User: The target is SKP1-like protein 14 from Typha.

Target sequence: METSTCSKKIVQLRSSDGQLFEVDEEAAMSSEILKNMIEMGMPSPLPLYEVDATTLAMIVESWNRRLQEKRGEITEAELERWEEEELLKSKEPDGDAICVLLAANYLEDEHLIDRAGEAIAHHIKDMTVEEVRDYFEIENDFEREEEEKVFQQNAWAFH

Starting minibinder: MEKLRSIADAYMEVAAPLVEVVSSKPGGRDYADDIIDEIDDLLDELERSESEEEVRRILKRLRSIFVELIKFLLKFRR

The predicted pose of the binder on its target:
Amino acid sequence: METSTCSKKIVQLRSSDGQLFEVDEEAAMSSEILKNMIEMGMPSPLPLYEVDATTLAMIVESWNRRLQEKRGEITEAELERWEEEELLKSKEPDGDAICVLLAANYLEDEHLIDRAGEAIAHHIKDMTVEEVRDYFEIENDFEREEEEKVFQQNAWAFH
Amino acid sequence: MEKLRSIADAYMEVAAPLVEVVSSKPGGRDYADDIIDEIDDLLDELERSESEEEVRRILKRLRSIFVELIKFLLKFRR
């Protein structure tokens, strides 16, 4: 499909694993890193050394939908529902919020950082320490007895 | 302004369990102590904030801290 868009400008992005993406320049402005590169006049393709093609595809789709919302083509509620269900997959225990957060942090995309952070916060707000460790897939270096002692010693600092 | 503070509140609701997991890891206790101090300073600033600009700055720092905690934990991923 090689139809030109009605957008005046397209930027090329290169993922960390070498795949090229053609993205509406206005959509890419969601990333402060890319905004700065574009404003400095850096030649295409703009390299993204810490975002692989799989993740970048998800991010680009999110930018396009945010542009649609800005233009009134979808509502804010529709955008947030898509972000929750399709981008972050917040209802799934192995969703994508962590992956999105790390990529959004690299890209300095404040919206995605906030949305991914809210999804992560929502996932873990009622979890025990062991459940949080499982959510992030962290090795357990302590025996359970030692973990409880650490929690008891630190509980007063937080409550 | 309420939306921004709601986001900040969400980060704070989960800081405790994240810091607890971090403190249980090698090198994590001293790091967790530093993070707790920084969060306390940011919460004090947030209570005194009178403008959206100040709240956005504080949120950006809290956001960075949240990401740093997650990145620290991911060093110990299975």

Advisor: Every structure and change in binding described here comes from prediction, and none from measurement.

User: What does K to R at position 71, in the binder's third helix, do?

Advisor: Predicted affinity is essentially unchanged, and the starting design remains the parent. Lysine only grazes the target's L102 and N105, and arginine does the same. Both are long and positive, so there seems little to choose between them.

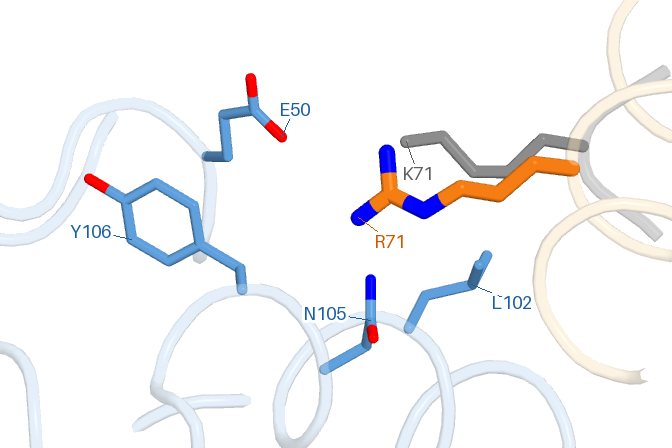
K to R at position 71 near target L102 and N105, with the old side chain gray, the new one orange and target residues blue. In every panel, a dashed line is a polar contact in that particular model; a bond that most other predictions lack is treated as absent in the text.

User: What about E to Q at position 20 in the first helix, with F to H at 66 and L to H at 73 in the third?

Advisor: Predicted affinity falls sharply, so the parent stays. The variant cannot be placed reliably on the target. In the parent, E20 rests on target V129, F66 on G117 and I120, and L73 on F136 and I138. Polar histidines probably suit these greasy patches badly, though no one substitution can be blamed.

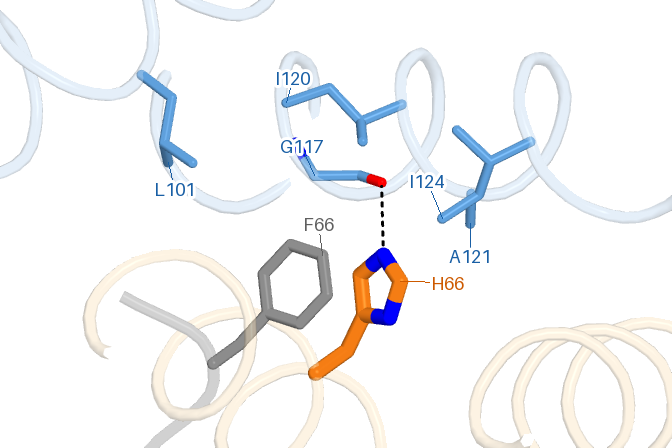
F to H at position 66, with target L101, G117, I120, A121 and I124.

User: And A to V at position 16, V to F at 19 and V to Y at 21, all in the first helix?

Advisor: This is a poorer predicted binder and is dropped. Its placement is too uncertain to read new contacts. Of the original residues, only V21 consistently meets the target, at V129. Tyrosine may be too bulky there, or the other substitutions may disturb the binder's own fold.

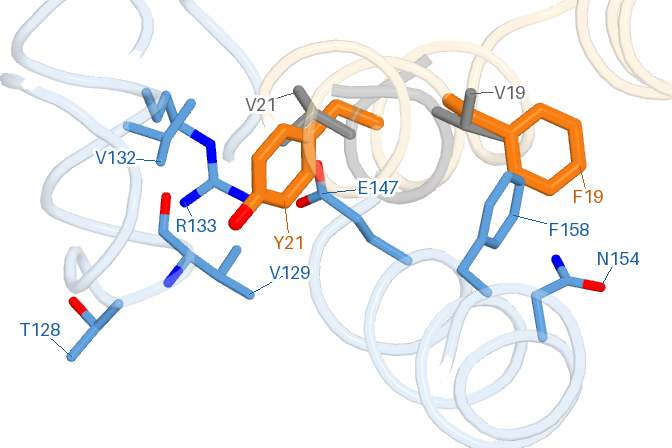
V to Y at position 21 and V to F at 19, with target residues including V129, V132 and R133.

User: In the same helix, how do Y to W at position 11, E to G at 20 and S to L at 24 fare?

Advisor: Predicted affinity holds about level, and the parent stands. W11 loses tyrosine's faint touch on target G117, and G20 retains only a trace of the contact with V129. L24 skims target R133, as serine does, and also E147. The side chain at 20 appears dispensable in this combination.

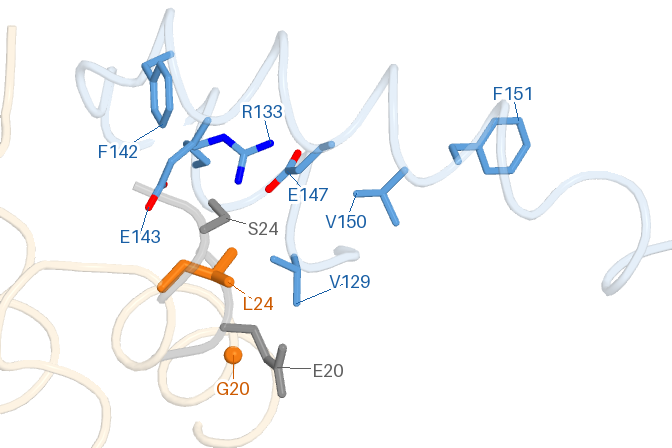
S to L at position 24 and E to G at 20, with target residues including V129, R133 and E147.

User: What happens with P to R at position 26, in the loop after the first helix, plus I to F at 36 and L to R at 43 in the second?

Advisor: Predicted affinity rises, and this variant becomes the parent. The contacts explain little: positions 36 and 43 make no lasting contact with the target before or after, and R26 merely brushes target D141. A positive charge beside that acidic loop may help, as may changes within the binder.

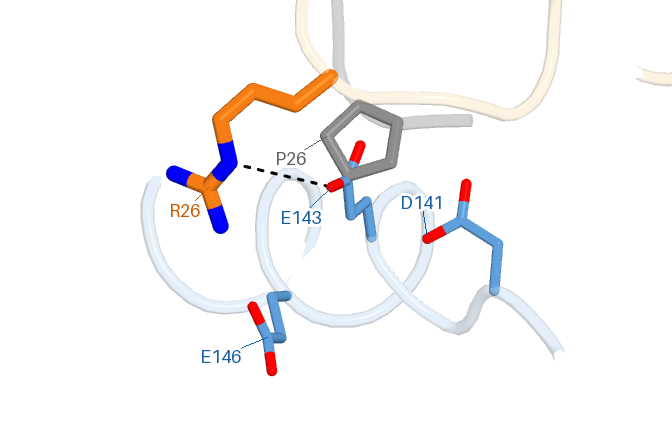
P to R at position 26, with target D141, E143 and E146.

User: What about S to E at position 24 in the first helix, with V to I at 67 and F to R at 76 in the third?

Advisor: It is a much better predicted binder and takes over as parent. Where serine hardly reaches target R133, E24 forms a salt bridge with it. I67 keeps valine's contacts with target L101 and N105, while R76 gives up a backbone hydrogen bond to E139 and just grazes I138.

Elsewhere, binder I7, Y11 and V21 gain contacts with target E118, A121 and V132 respectively. Binder L18 and F66 leave target I124, and I70 leaves L101. The new charge pair is a plausible contributor, but it is not tested alone.

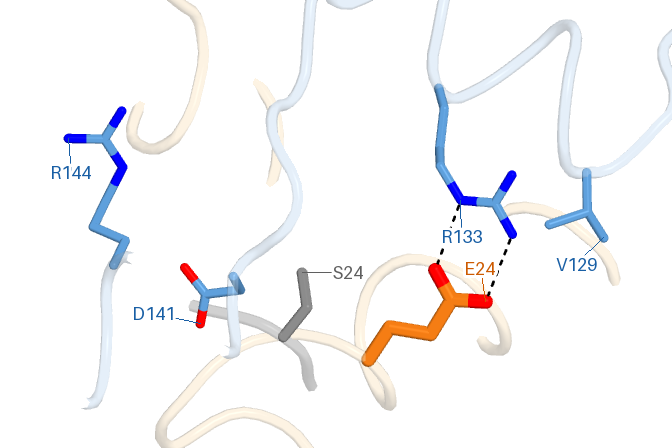
S to E at position 24, with target V129, R133, D141 and R144.

User: From there, what do E to F at position 24, L to P at 74 in the third helix and R to N at 77 in the tail do?

Advisor: Predicted affinity falls steeply, and the variant is set aside. The binder settles differently, with F24 against target F142, E147, V150 and F151 instead of paired with R133. N77 loses arginine's salt bridge to target E137. P74 gives up leucine's hold on target P93 and F136, and proline probably disrupts the helix. Binder Y11, P17 and K25 lose contacts too.

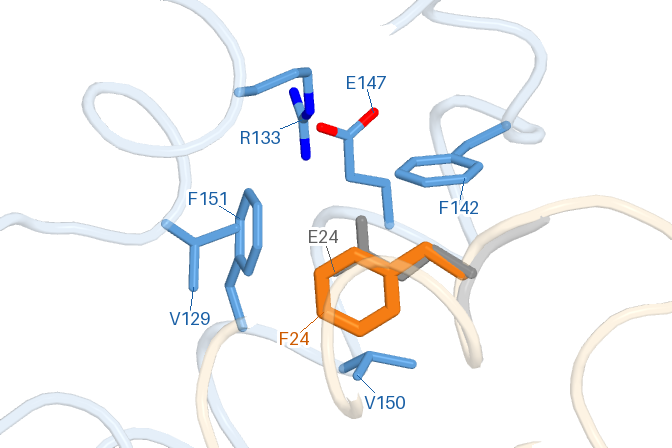
E to F at position 24, with the old binder laid onto the new pose near target R133, F142, V150 and F151.

User: And P to V at position 17 in the first helix, L to E at 73 and R to Q at 77?

Advisor: The result is a far poorer predicted binder, so the parent is kept. In an altered binding position, V17 retains target V132 but not V129, and E73 retains F136 but not I138. Q77 trades the E137 salt bridge for contacts with target N140 and R144. Binder K25 and R78 lose their hydrogen bonds to the target's backbone. Placing a charge against hydrophobic F136 is one likely cost.

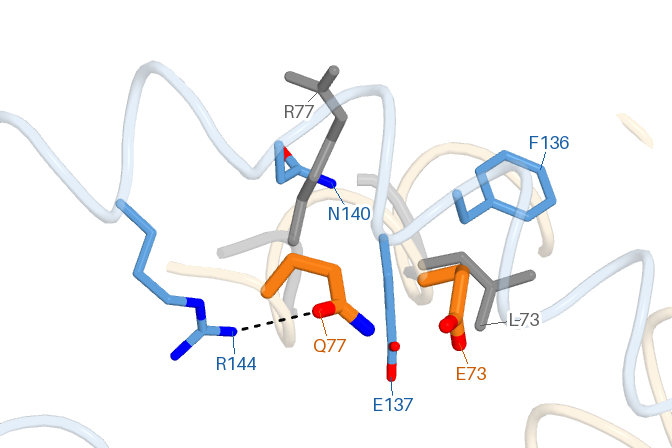
R to Q at position 77 and L to E at 73, with the old binder laid onto the new pose near target F136, E137, N140 and R144.

User: What does K to Y at position 3, at the start of the first helix, do alone?

Advisor: Predicted affinity falls, and lysine stays. K3 has no regular partner on the target, whereas Y3 lightly touches E118. Binder I7 loses its own contact with E118, although R26 gains one with target F142. Removing a positive charge near an acidic surface could matter, but the contacts give no clear cause.

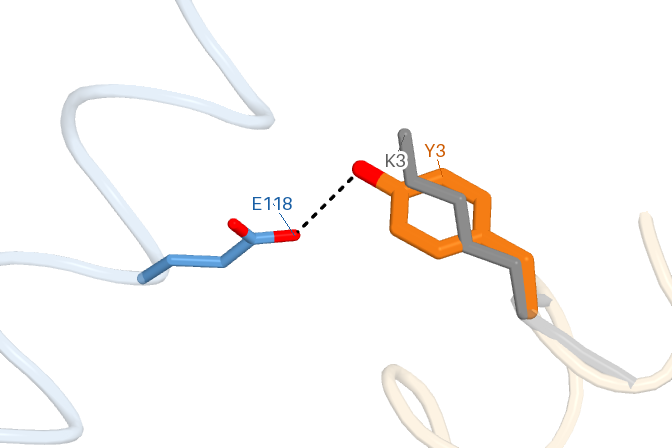
K to Y at position 3, with the old binder laid onto the new pose near target E118.

User: How about E to V at position 24, K to R at 60 in the third helix and R to N at 78 in the tail?

Advisor: A large fall in predicted affinity leaves the parent in place. None of the new residues engages the target consistently. Gone are E24's salt bridge to target R133, K60's slight contact with E110 and R78's backbone hydrogen bond with E137. Binder K25 and R63 also lose polar links, to target E139 and E110. Valine cannot pair with R133, which probably accounts for part of the loss.

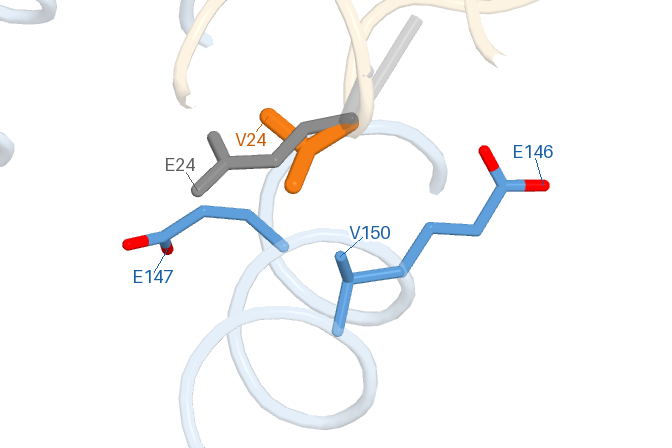
E to V at position 24, with the old binder laid onto the new pose near target E146, E147 and V150.

User: What does K to R at position 71 do in the present parent?

Advisor: Predicted affinity barely moves, so lysine is retained. Either side chain now lies against target L102, presumably using the hydrocarbon stretch that both share.

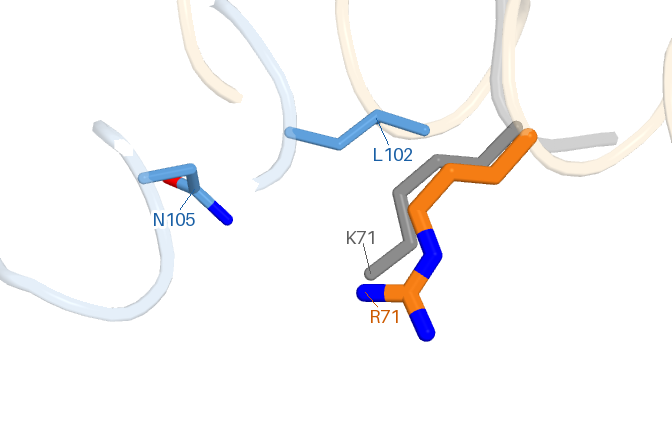
K to R at position 71, with target L102 and N105.

User: What about K to E at position 25 in the loop, I to V at 35 in the second helix and F to L at 66?

Advisor: This makes a much poorer predicted binder and is not kept. K25 lies along target I138 and D141 and hydrogen-bonds to the backbone of E139, whereas E25 pairs with R133 instead. F66 covers target L101, G117, I120 and A121, but L66 scarcely reaches G117. Position 35 stays off the interface, and binder Y11 and P17 lose contacts. Both the charge reversal beside an acidic loop and the missing ring are plausible causes.

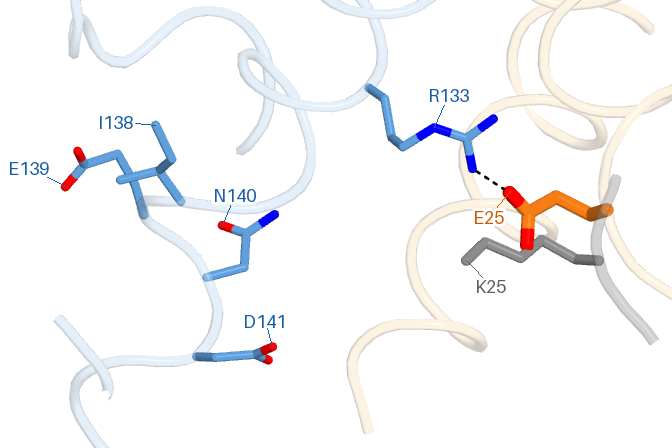
K to E at position 25, with target R133, I138, E139, N140 and D141.

User: And K to R at position 60, F to Q at 66 and L to F at 73, all in the third helix?

Advisor: Predicted affinity falls, and the parent carries on. R60 gains a salt bridge to target E110, F73 keeps leucine's contacts with F136 and I138, and Q66 hydrogen-bonds to the backbone of G117. Target V132 also switches partners, from binder P17 to L18. Phenylalanine's broad packing at 66 is lost, however, and the new polar bonds apparently do not make up for it.

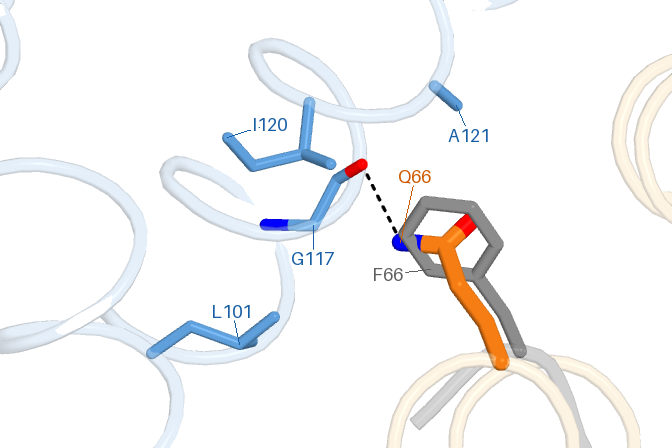
F to Q at position 66, with target L101, G117, I120 and A121.

User: What does A to I at position 10, in the first helix, do alone?

Advisor: It gives a better predicted binder, which becomes the parent. Alanine makes no consistent contact, while isoleucine reaches target A121. The gain belongs to this substitution, and probably comes from burying more nonpolar surface beside a small target residue.

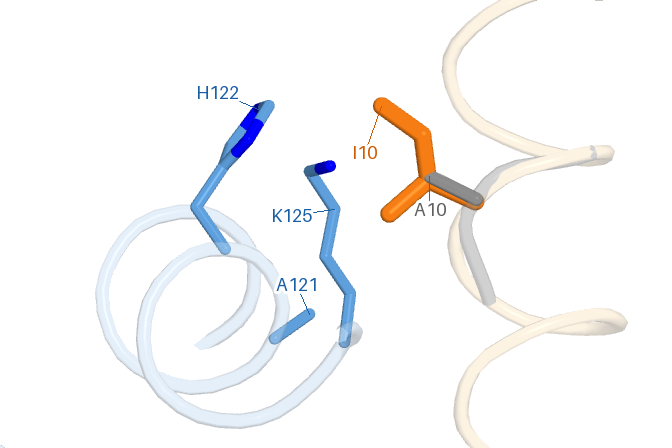
A to I at position 10, with target A121, H122 and K125.

User: How do L to V at position 18 in the first helix, I to V at 70 in the third and R to E at 77 fare?

Advisor: Predicted affinity falls, so none is adopted. L18 sits against target I124 and F136, but the shorter V18 only skims I124 and V132. V70 keeps isoleucine's contact with F136, while binder F66 loses target G117. E77 leaves target E137, as might be expected of two negative charges. Looser packing and repulsion may both contribute.

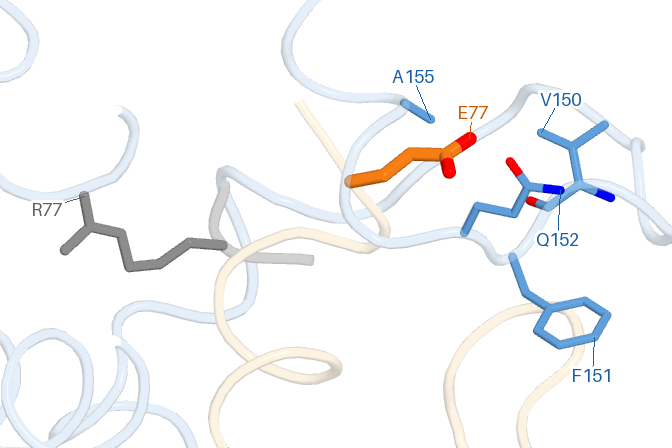
R to E at position 77, with the old binder laid onto the new pose near target V150, F151, Q152 and A155.

User: What about E to L at position 13 in the first helix, R to L at 26 and L to W at 73?

Advisor: Predicted affinity falls a long way, and the parent is unchanged. No trustworthy placement emerges, even though the substitutions remove charges that may be repelled: binder E13 near target D126, and R26 near target R144. Tryptophan may be too large for leucine's place against target F136 and I138, but that is uncertain.

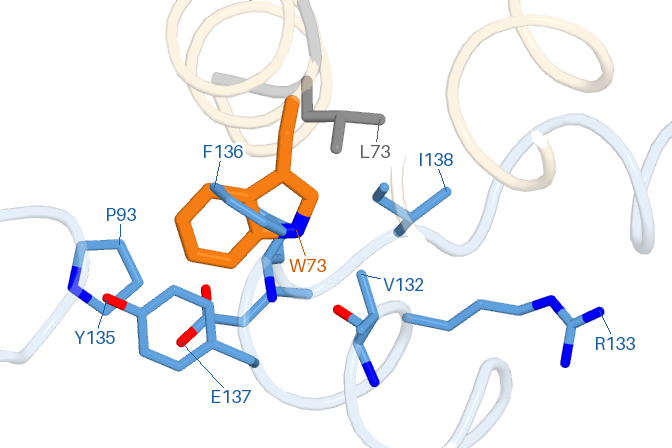
L to W at position 73, with the variant laid onto the earlier design's pose near target P93, F136, E137 and I138.

User: And P to L at position 17, L to M at 18 and R to Q at 63 in the third helix?

Advisor: Predicted affinity rises, making this the new parent. L17 leans on target K125, where proline meets V129 and V132. M18 keeps target F136 but releases I124. Q63 replaces arginine's packing on target I113 and salt bridge to D114 with a hydrogen bond to D114. Binder E24 adds contact with target N140 and a backbone hydrogen bond with D141, while Y11 loses one to G117.

Leucine may steady the helix better than proline, but the credit cannot be assigned, and valine at 17 appears in a much poorer predicted binder.

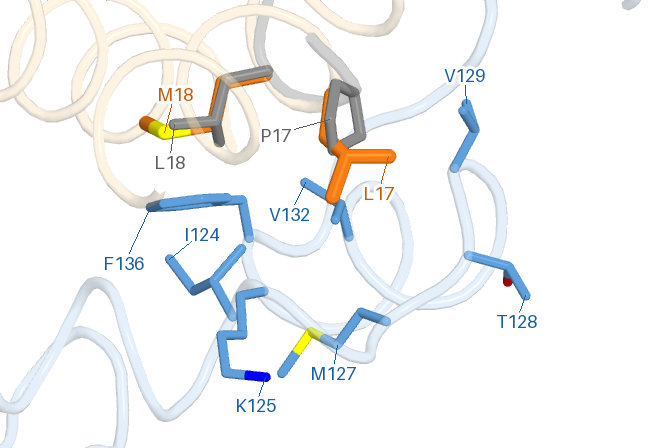
P to L at position 17 and L to M at 18, with target residues including I124, K125, V129, V132 and F136.

User: Which design comes out best overall?

Advisor: That last variant, a far better predicted binder than the start, with a confidently modelled interface. It carries I10, L17, M18, E24, R26, F36, R43, Q63, I67 and R76.

Final sequence: MEKLRSIADIYMEVAALMVEVVSEKRGGRDYADDIFDEIDDLRDELERSESEEEVRRILKRLQSIFIELIKFLLKRRR

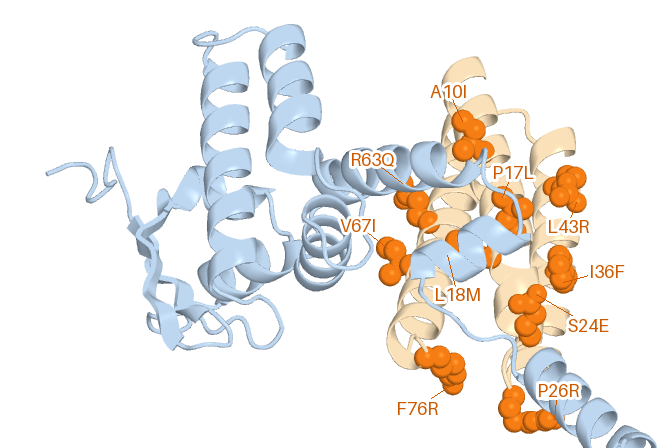
The final complex, with the target pale blue, the binder pale orange and side chains that differ from the start as orange spheres.

User: What does this target want from a binder?

Advisor: The predictions favor a hydrophobic face built from the first and third helices. Binder I10, Y11 and V14 gather around target A121, and V21 meets V132 and I138. Binder F66 covers target L101, G117, I120 and A121, with I67 beside it on L101, while M18, L73 and L74 surround target F136. Isoleucine over alanine at 10 is the only gain isolated to one substitution. Every variant replacing F66 or L73 fares worse, though always with other changes present.

Around that face, they favor matched polar groups: an acid at binder position 24 for target R133, positive residues at 25, 26, 60 and 77 for target D141, E145, E110 and E137, and a hydrogen-bond donor at 63 for D114. Lysine and arginine serve equally at 71.

They disfavor tyrosine at 3 and, less certainly because the substitutions come in groups, polar residues at 66 or 73, smaller side chains at 18 or 66, very bulky ones at 21 or 73, proline at 74, acids at 25 or 77, and giving up the glutamate at 24.